Designing a Minibinder for a Bacterial Transcription Factor Domain-Containing Protein

The starting design is a 68-residue minibinder that lays two helices against a bacterial transcription factor domain-containing protein. The target sequence may represent a single domain of that protein. All structures and effects on binding described here are computed, and none has been tested experimentally.

Target sequence: MNTEYRPMPSSSSAHTAATHRSAASSTGCEETVGTLVWLEEFHQLDQLFNHHHNCSPKLRHPDLISACIARVFAQPEPAKHIFSFLHTQMVLRDQCMPRRQEEIWRAQYVLLLALQKSEMNRHPHPRFDLGQFTTACIALALQEEGAQGKVFEQARRNIAERAVSHLP

Starting design: SRPLSEEQKERIYIRLIKEAARAFLEEGEDDYDDIARVYELIRRVVDAADADETEEAIRERVEEALRA

A model of the two together, with the target as the first chain:
Amino acid sequence: MNTEYRPMPSSSSAHTAATHRSAASSTGCEETVGTLVWLEEFHQLDQLFNHHHNCSPKLRHPDLISACIARVFAQPEPAKHIFSFLHTQMVLRDQCMPRRQEEIWRAQYVLLLALQKSEMNRHPHPRFDLGQFTTACIALALQEEGAQGKVFEQARRNIAERAVSHLP
Amino acid sequence: SRPLSEEQKERIYIRLIKEAARAFLEEGEDDYDDIARVYELIRRVVDAADADETEEAIRERVEEALRA
């Protein structure tokens, strides 16, 4: 049953349109937010999605992307590493490279939103957007040693934490 | 011809930013404050450029300003 406010999870909507979610649960943690991920990093992530260890239960792309975000924020100085990637590798990227509409869970979206609004996102180049932050987190998380196991473990932890957050 | 258009200034800005980004990667620079300060300086110099300035002249002013 949908709520009267009709926030809905985005599946592949543009990041500019991902503002409403179903309120079947009253917490924001059950909602997803739309984001644009460069296809290059999505393909690296998709290898985890298709890995035979991704089973029981199978983790979905939003779970894996959100786990990548959480992994980056579990490391020392996550903002430094994210902005270093953005100011170098993302700035150098051909902006015509294809992107894919994906979703991230709200709990991890809030981490990126804080960076997007921070003083660190103030250089005179156009401010980095959610898709660029998301893409950076995928790239950085997958560079970590033992990335596959860490991302899977993190995704399952995030799912468990969301399930608990719904208890009265 | 006439003044640099906003579109031409933006193209110059993007090229100069990419030059700086390549230099940061070659040097191993990862201090975001230093990177952001350089990009803000480049924006200021490009935005203030005179209508008849060439991209090369703008680049030289950026390099001079970075030494200061």

On the binder's first helix, K18, A21, R22 and L25 gather around target L92, and L25 also meets target T88 and Q89. On the second helix, Y32 rests against target F83 and M120, and I35 against target H87. Binder Y39 hydrogen-bonds to the backbone of target H87 and lies against both that residue and P124, which belongs to a target loop. Each trial makes one mutation in the incumbent, the best design so far, and is judged against it.

1. K18→L replaces a first-helix lysine that lies against target L92. Carrying this mutation, the binder is predicted to attach far less firmly. No reliable bound arrangement emerges, so the new contacts are unknown. Although pairing two leucines looks attractive, the position may depend on the charge or flexibility of lysine. K18 stays.

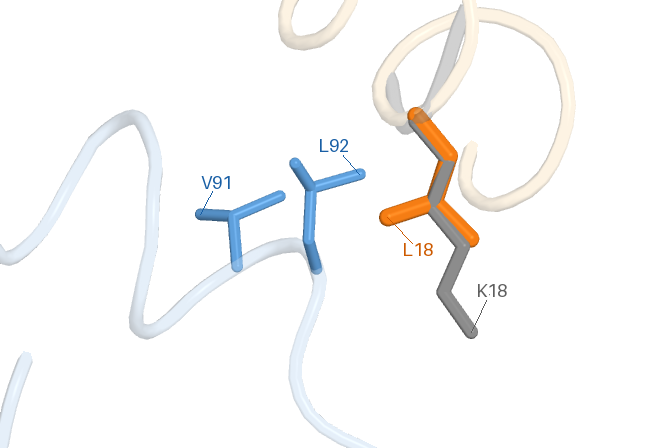
K18→L overlaid on the incumbent's pose, with the old side chain in gray, the new one in orange, and target V91 and L92 in blue. Only one of the repeated predictions is pictured each time, with dashes for its possible hydrogen bonds; the text counts only contacts that most of the models share.

2. E40→L removes a charge from the second helix, where the glutamate only grazes target P124. The computed verdict is that it destabilizes binding, and the binder can no longer be placed with confidence. So slight a contact does not explain the loss, though an exposed position may simply suit a polar residue. E40 is retained.

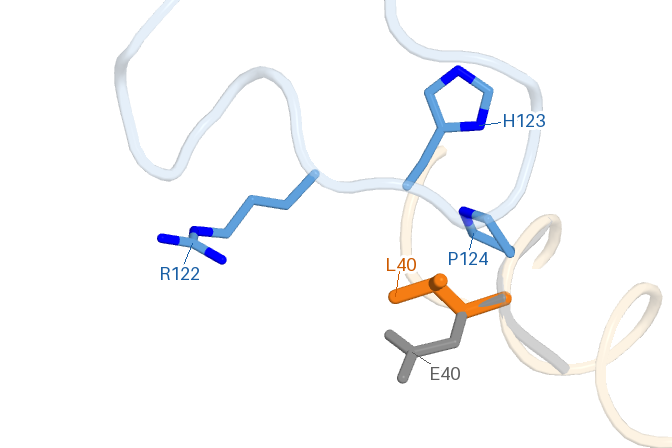
E40→L overlaid on the incumbent's pose, beside target R122, H123 and P124.

3. I35→A shortens a second-helix side chain that rests on target H87. In this binder, the mutation is predicted to reduce binding, and it leaves the docking uncertain. A methyl group probably cannot fill the space that isoleucine occupies against the target helix. The incumbent is unchanged.

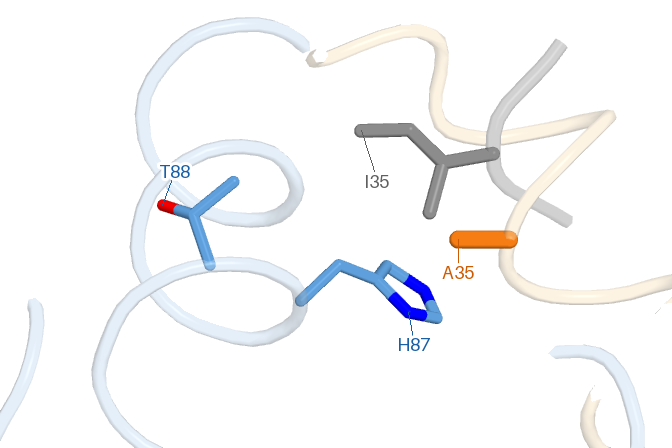
I35→A with target H87 and T88.

4. Y13→Q exchanges a first-helix aromatic ring, in faint contact with target H123, P124 and H125, for an amide. Under this mutation, modelled binding is worse. The variant has no well-defined placement, which suggests that the ring helps seat the binder beside the loop despite its light touch. Y13 is kept.

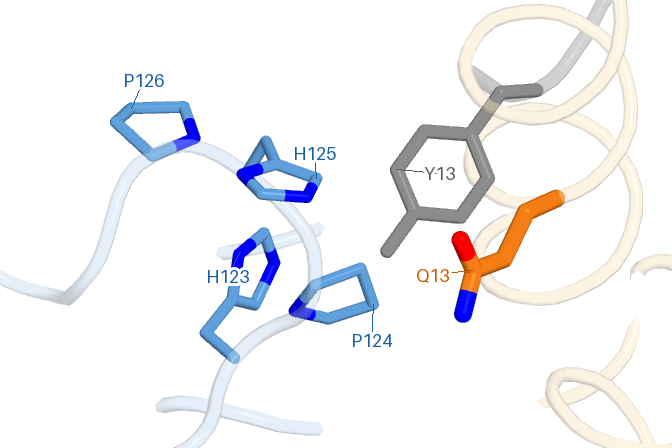
Y13→Q beside target H123, P124, H125 and P126.

5. R22→Y puts a ring in place of a first-helix arginine that leans on target L92. The predicted consequence for complex formation is a loss, with no dependable structure to inspect. Arginine may be able to lay its flexible stem on the leucine while keeping its charge in water, as tyrosine cannot. The mutation is dropped.

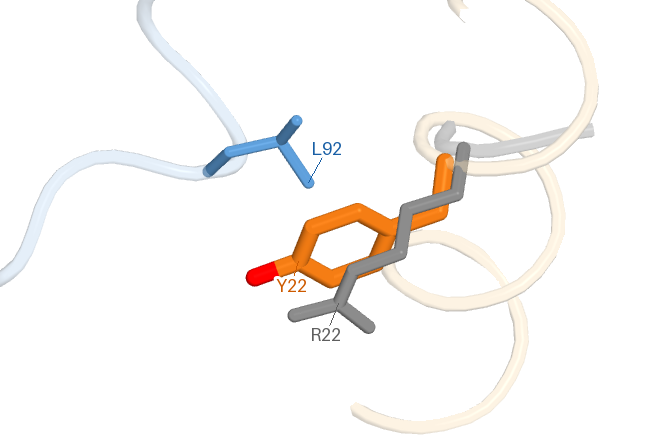
R22→Y next to target L92.

6. F24→E introduces an acid on the first helix, where phenylalanine skims target T88. Modelling estimates that this diminishes binding, and it yields no convincing complex. The ring may support local hydrophobic packing, in which a carboxylate would be costly to bury. The starting design remains the incumbent.

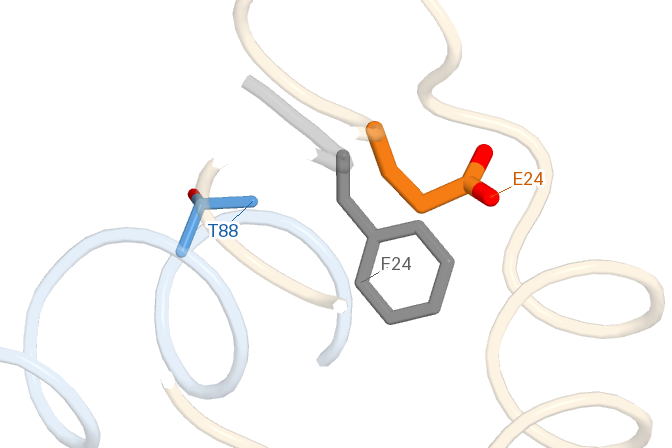
F24→E next to target T88.

7. E29→I places a branched hydrophobic residue in the loop between the binder's helices, where glutamate brushes target S84. With this mutation, the binder is expected to attach more firmly. The isoleucine makes no lasting contact with the target, but binder F24 now settles on target T88, and the backbone of binder Y32 hydrogen-bonds to target S84. The benefit therefore seems indirect, perhaps arising from a change in the loop's shape. This variant becomes the incumbent.

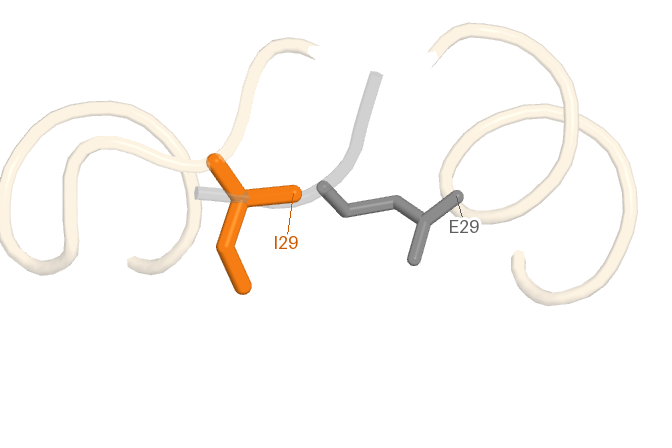
E29→I, with no target residue near enough to be drawn.

8. R43→W substitutes tryptophan for a second-helix arginine that scarcely reaches target H125. The change is computed to stabilize binding. W43 lies against target H123 and P124, and binder I17 gains contact with target P126, although the backbone hydrogen bond from binder Y32 to target S84 is lost. The broad indole probably offers a good surface for the histidine and proline rings. R43→W is carried forward with E29→I.

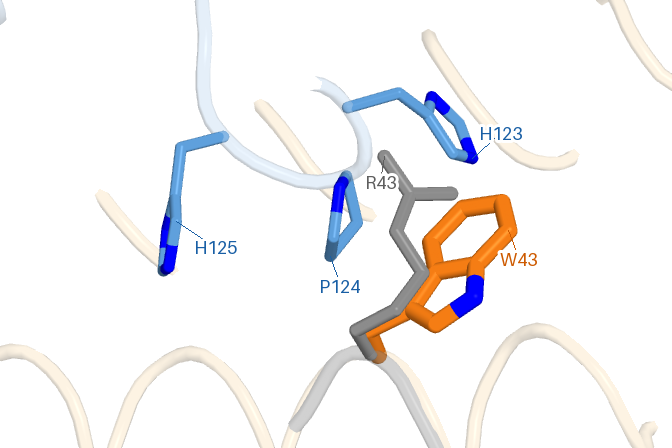
R43→W with target H123, P124 and H125.

9. Y32→M replaces a second-helix tyrosine that, in the incumbent, touches target K80, F83, H87 and M120. In this binder, the mutation sharply reduces predicted binding, and no trustworthy placement is found. Methionine is hydrophobic, but it presumably lacks the flat, rigid surface needed to span this patch. Y32 stays.

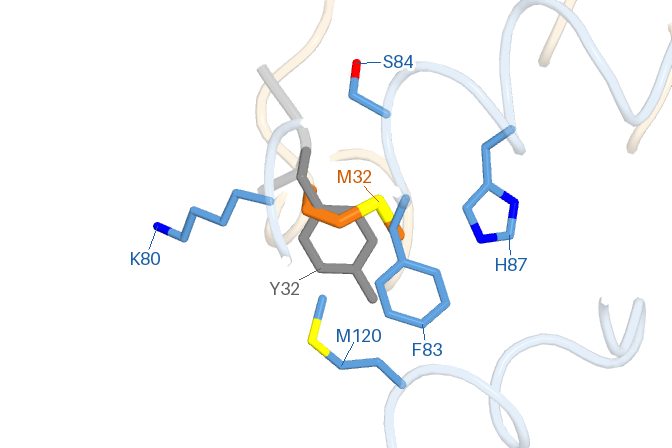
Y32→M among target K80, F83, S84, H87 and M120.

10. A36→G removes a second-helix methyl group that only just meets target H125. Under this mutation, computed binding is far worse. Glycine remains in marginal contact with that histidine, but the interface shifts. Binder Y13 gains a hydrogen bond to the backbone of target P124, while binder I35 and Y39 gain contact with target H87 and P126, respectively. Meanwhile, binder A21 and F24 leave target T88, and binder L25 leaves target Q89. Glycine may loosen the helix while leaving the space beside the histidine unfilled. It is not adopted.

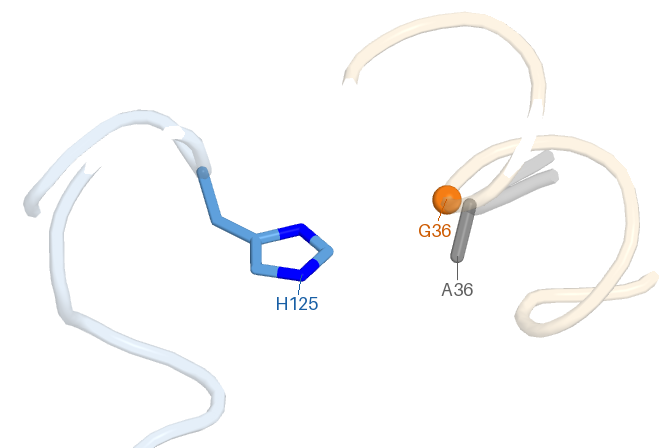
A36→G next to target H125.

11. D33→Y replaces a second-helix aspartate that forms a salt bridge with target K80. The modelled consequence for complex formation is a large loss. Tyrosine rests against the lysine, binder D31 takes over the salt bridge and packs there too, and binder Y13 hydrogen-bonds to the backbone of target P124. These contacts apparently do not compensate, suggesting that the exact placement of the negative charge matters. D33 is retained.

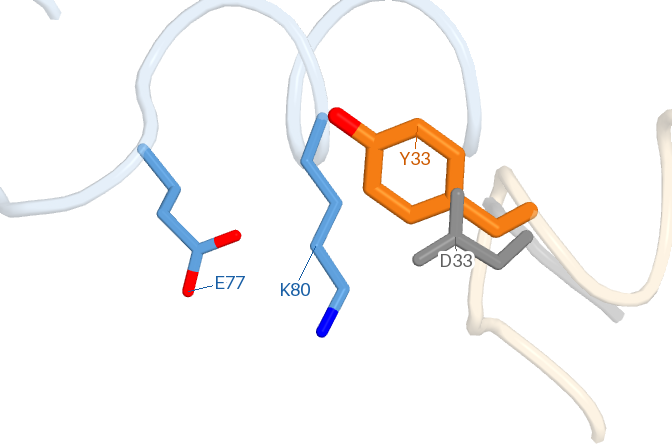
D33→Y with target E77 and K80.

12. A21→Y enlarges a first-helix residue that sits against target T88 and L92. Modelling estimates that binding is greatly diminished, and the binder finds no clear seat on the target. Alanine probably allows the binder and target helices to approach closely, leaving too little room for a ring. The incumbent stands.

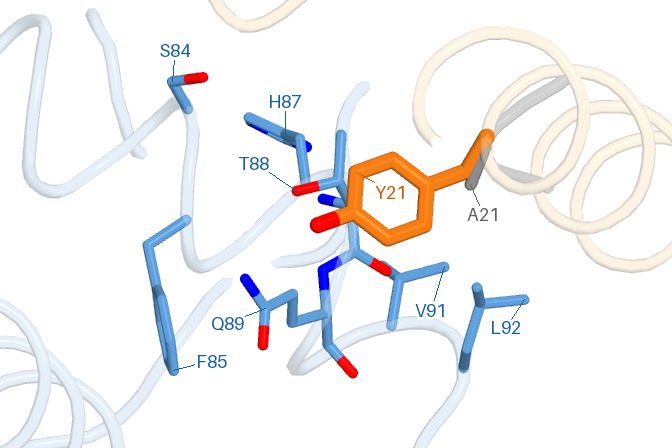
A21→Y overlaid on the incumbent's pose, with target S84, F85, H87, T88, Q89, V91 and L92.

13. Y32→P puts proline in place of the tyrosine that contacts target K80, F83, H87 and M120. Carrying it, the binder is predicted to hold less firmly. Proline touches target K80 and S84 but gives up the rest of the patch. Binder Y13 gains a hydrogen bond to the backbone of target P124, and binder E40 meets target H125. However, binder A21, L25 and I35 lose target T88, Q89 and S84, respectively. As with methionine, the missing aromatic ring is the likely cause, although the penalty here is smaller. Y32 again stays.

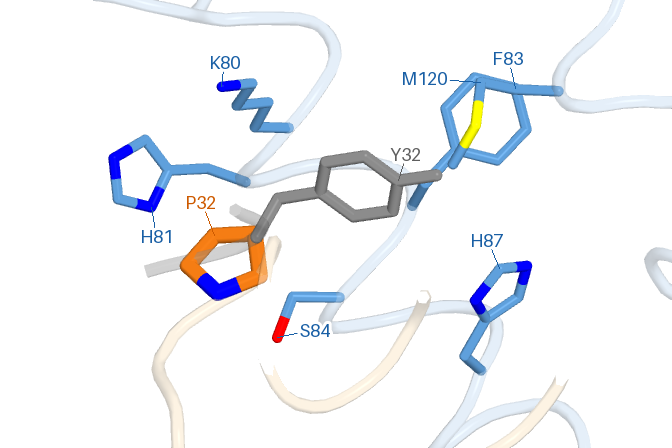
Y32→P among target K80, H81, F83, S84, H87 and M120.

14. D30→N neutralizes a binder loop residue whose backbone hydrogen-bonds to target S84. The computed verdict is roughly neutral for binding. Asparagine preserves that bond, though binder A21 loses contact with target T88. Because the bond comes from the main chain, a side chain of similar shape can probably serve about as well. The incumbent keeps D30.

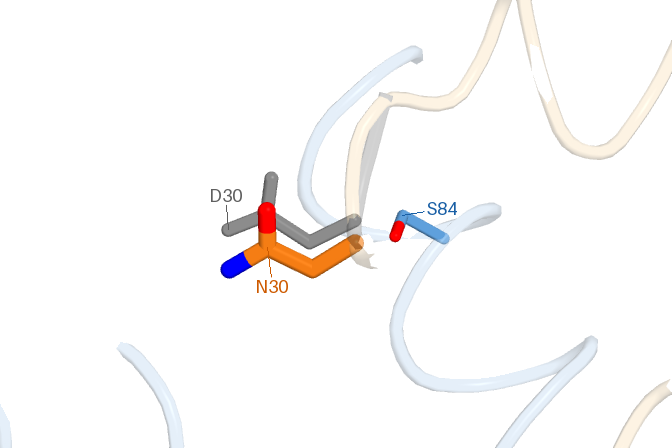
D30→N next to target S84.

15. A36→M lengthens the second-helix alanine that lightly touches target H125. In this binder, the mutation is predicted to boost binding greatly. Methionine reaches both H87 and H125 of the target. Binder E10 and Y13 also settle against target H123 and H125, respectively, and the backbone hydrogen bond from binder Y32 to target S84 returns. The longer side chain seems to fill a gap between the target's helix and loop, a reading consistent with the poor result for glycine. A36→M joins the incumbent.

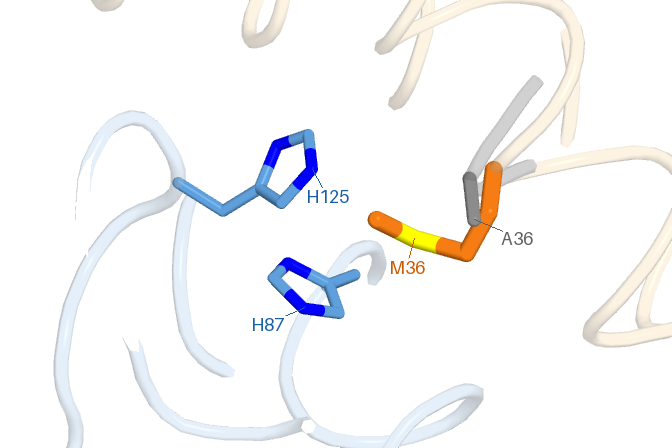
A36→M with target H87 and H125.

16. K18→Y sets an aromatic residue where the first-helix lysine meets target L92. Under this mutation, predicted binding is far worse. Tyrosine still touches the leucine, but binder E10 loses its hydrogen bond and packing with target H123, and binder I14 parts from target P126. The ring may shift the first helix away from the target loop. Taken with K18→L, the result suggests that hydrophobic contact alone cannot replace a flexible, charged side chain here. K18 is kept.

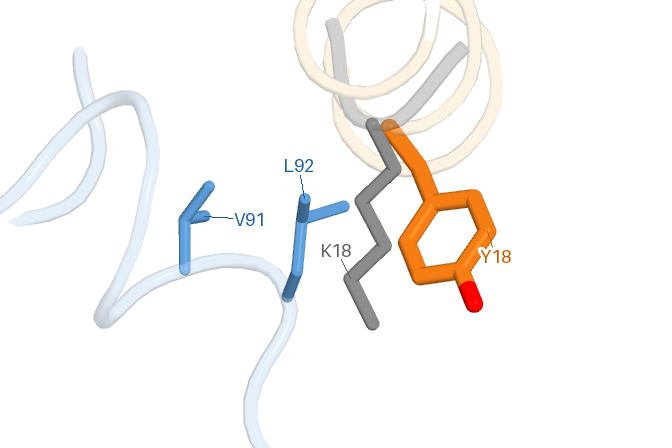
K18→Y with target V91 and L92.

The best design overall carries E29→I/R43→W/A36→M. It is predicted to bind far better than the starting design, and its interface is modelled with confidence.

Final design: SRPLSEEQKERIYIRLIKEAARAFLEEGIDDYDDIMRVYELIWRVVDAADADETEEAIRERVEEALRA

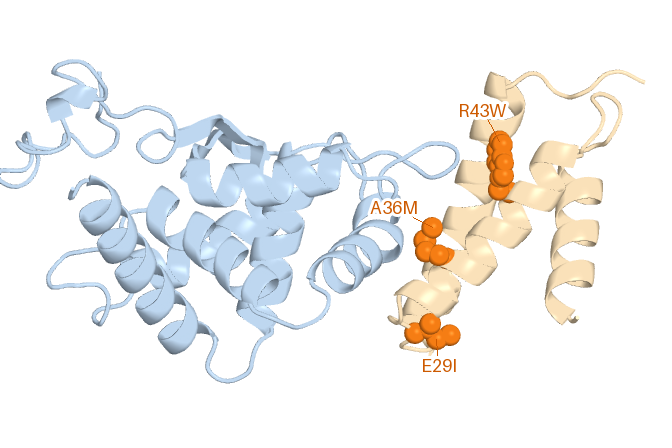
The whole final complex, with the target in pale blue, the binder in pale orange, and the side chains introduced by E29→I/R43→W/A36→M as orange spheres.

The predictions favor a binder that covers both the target's helical surface from K80 to L92 and its loop from M120 to P126. Against the helix, they favor an aromatic ring at binder position 32 for target F83 and neighboring M120, an acid at 33 for target K80, and hydrophobic bulk at 24 and 35 near target T88. Around target L92, they favor a small residue at binder position 21, flanked by long, basic side chains at 18 and 22. Binder L25 and Y39 also carry contacts, though neither is varied.

Toward the target loop, the preferred side chains are a long hydrophobic one at binder position 36, bridging target H87 and H125, and aromatic ones at 13 and 43, with binder E10, I14 and I17 adding further contacts. In the binder's own loop, isoleucine at 29 appears to help indirectly, and position 30 accepts aspartate or asparagine. The changes to avoid, by these predictions, are glycine at 36, a large ring at 21, removal of the rings at 13, 24 or 32, and hydrophobic or aromatic replacements for the charged residues at 18, 22, 33 and 40.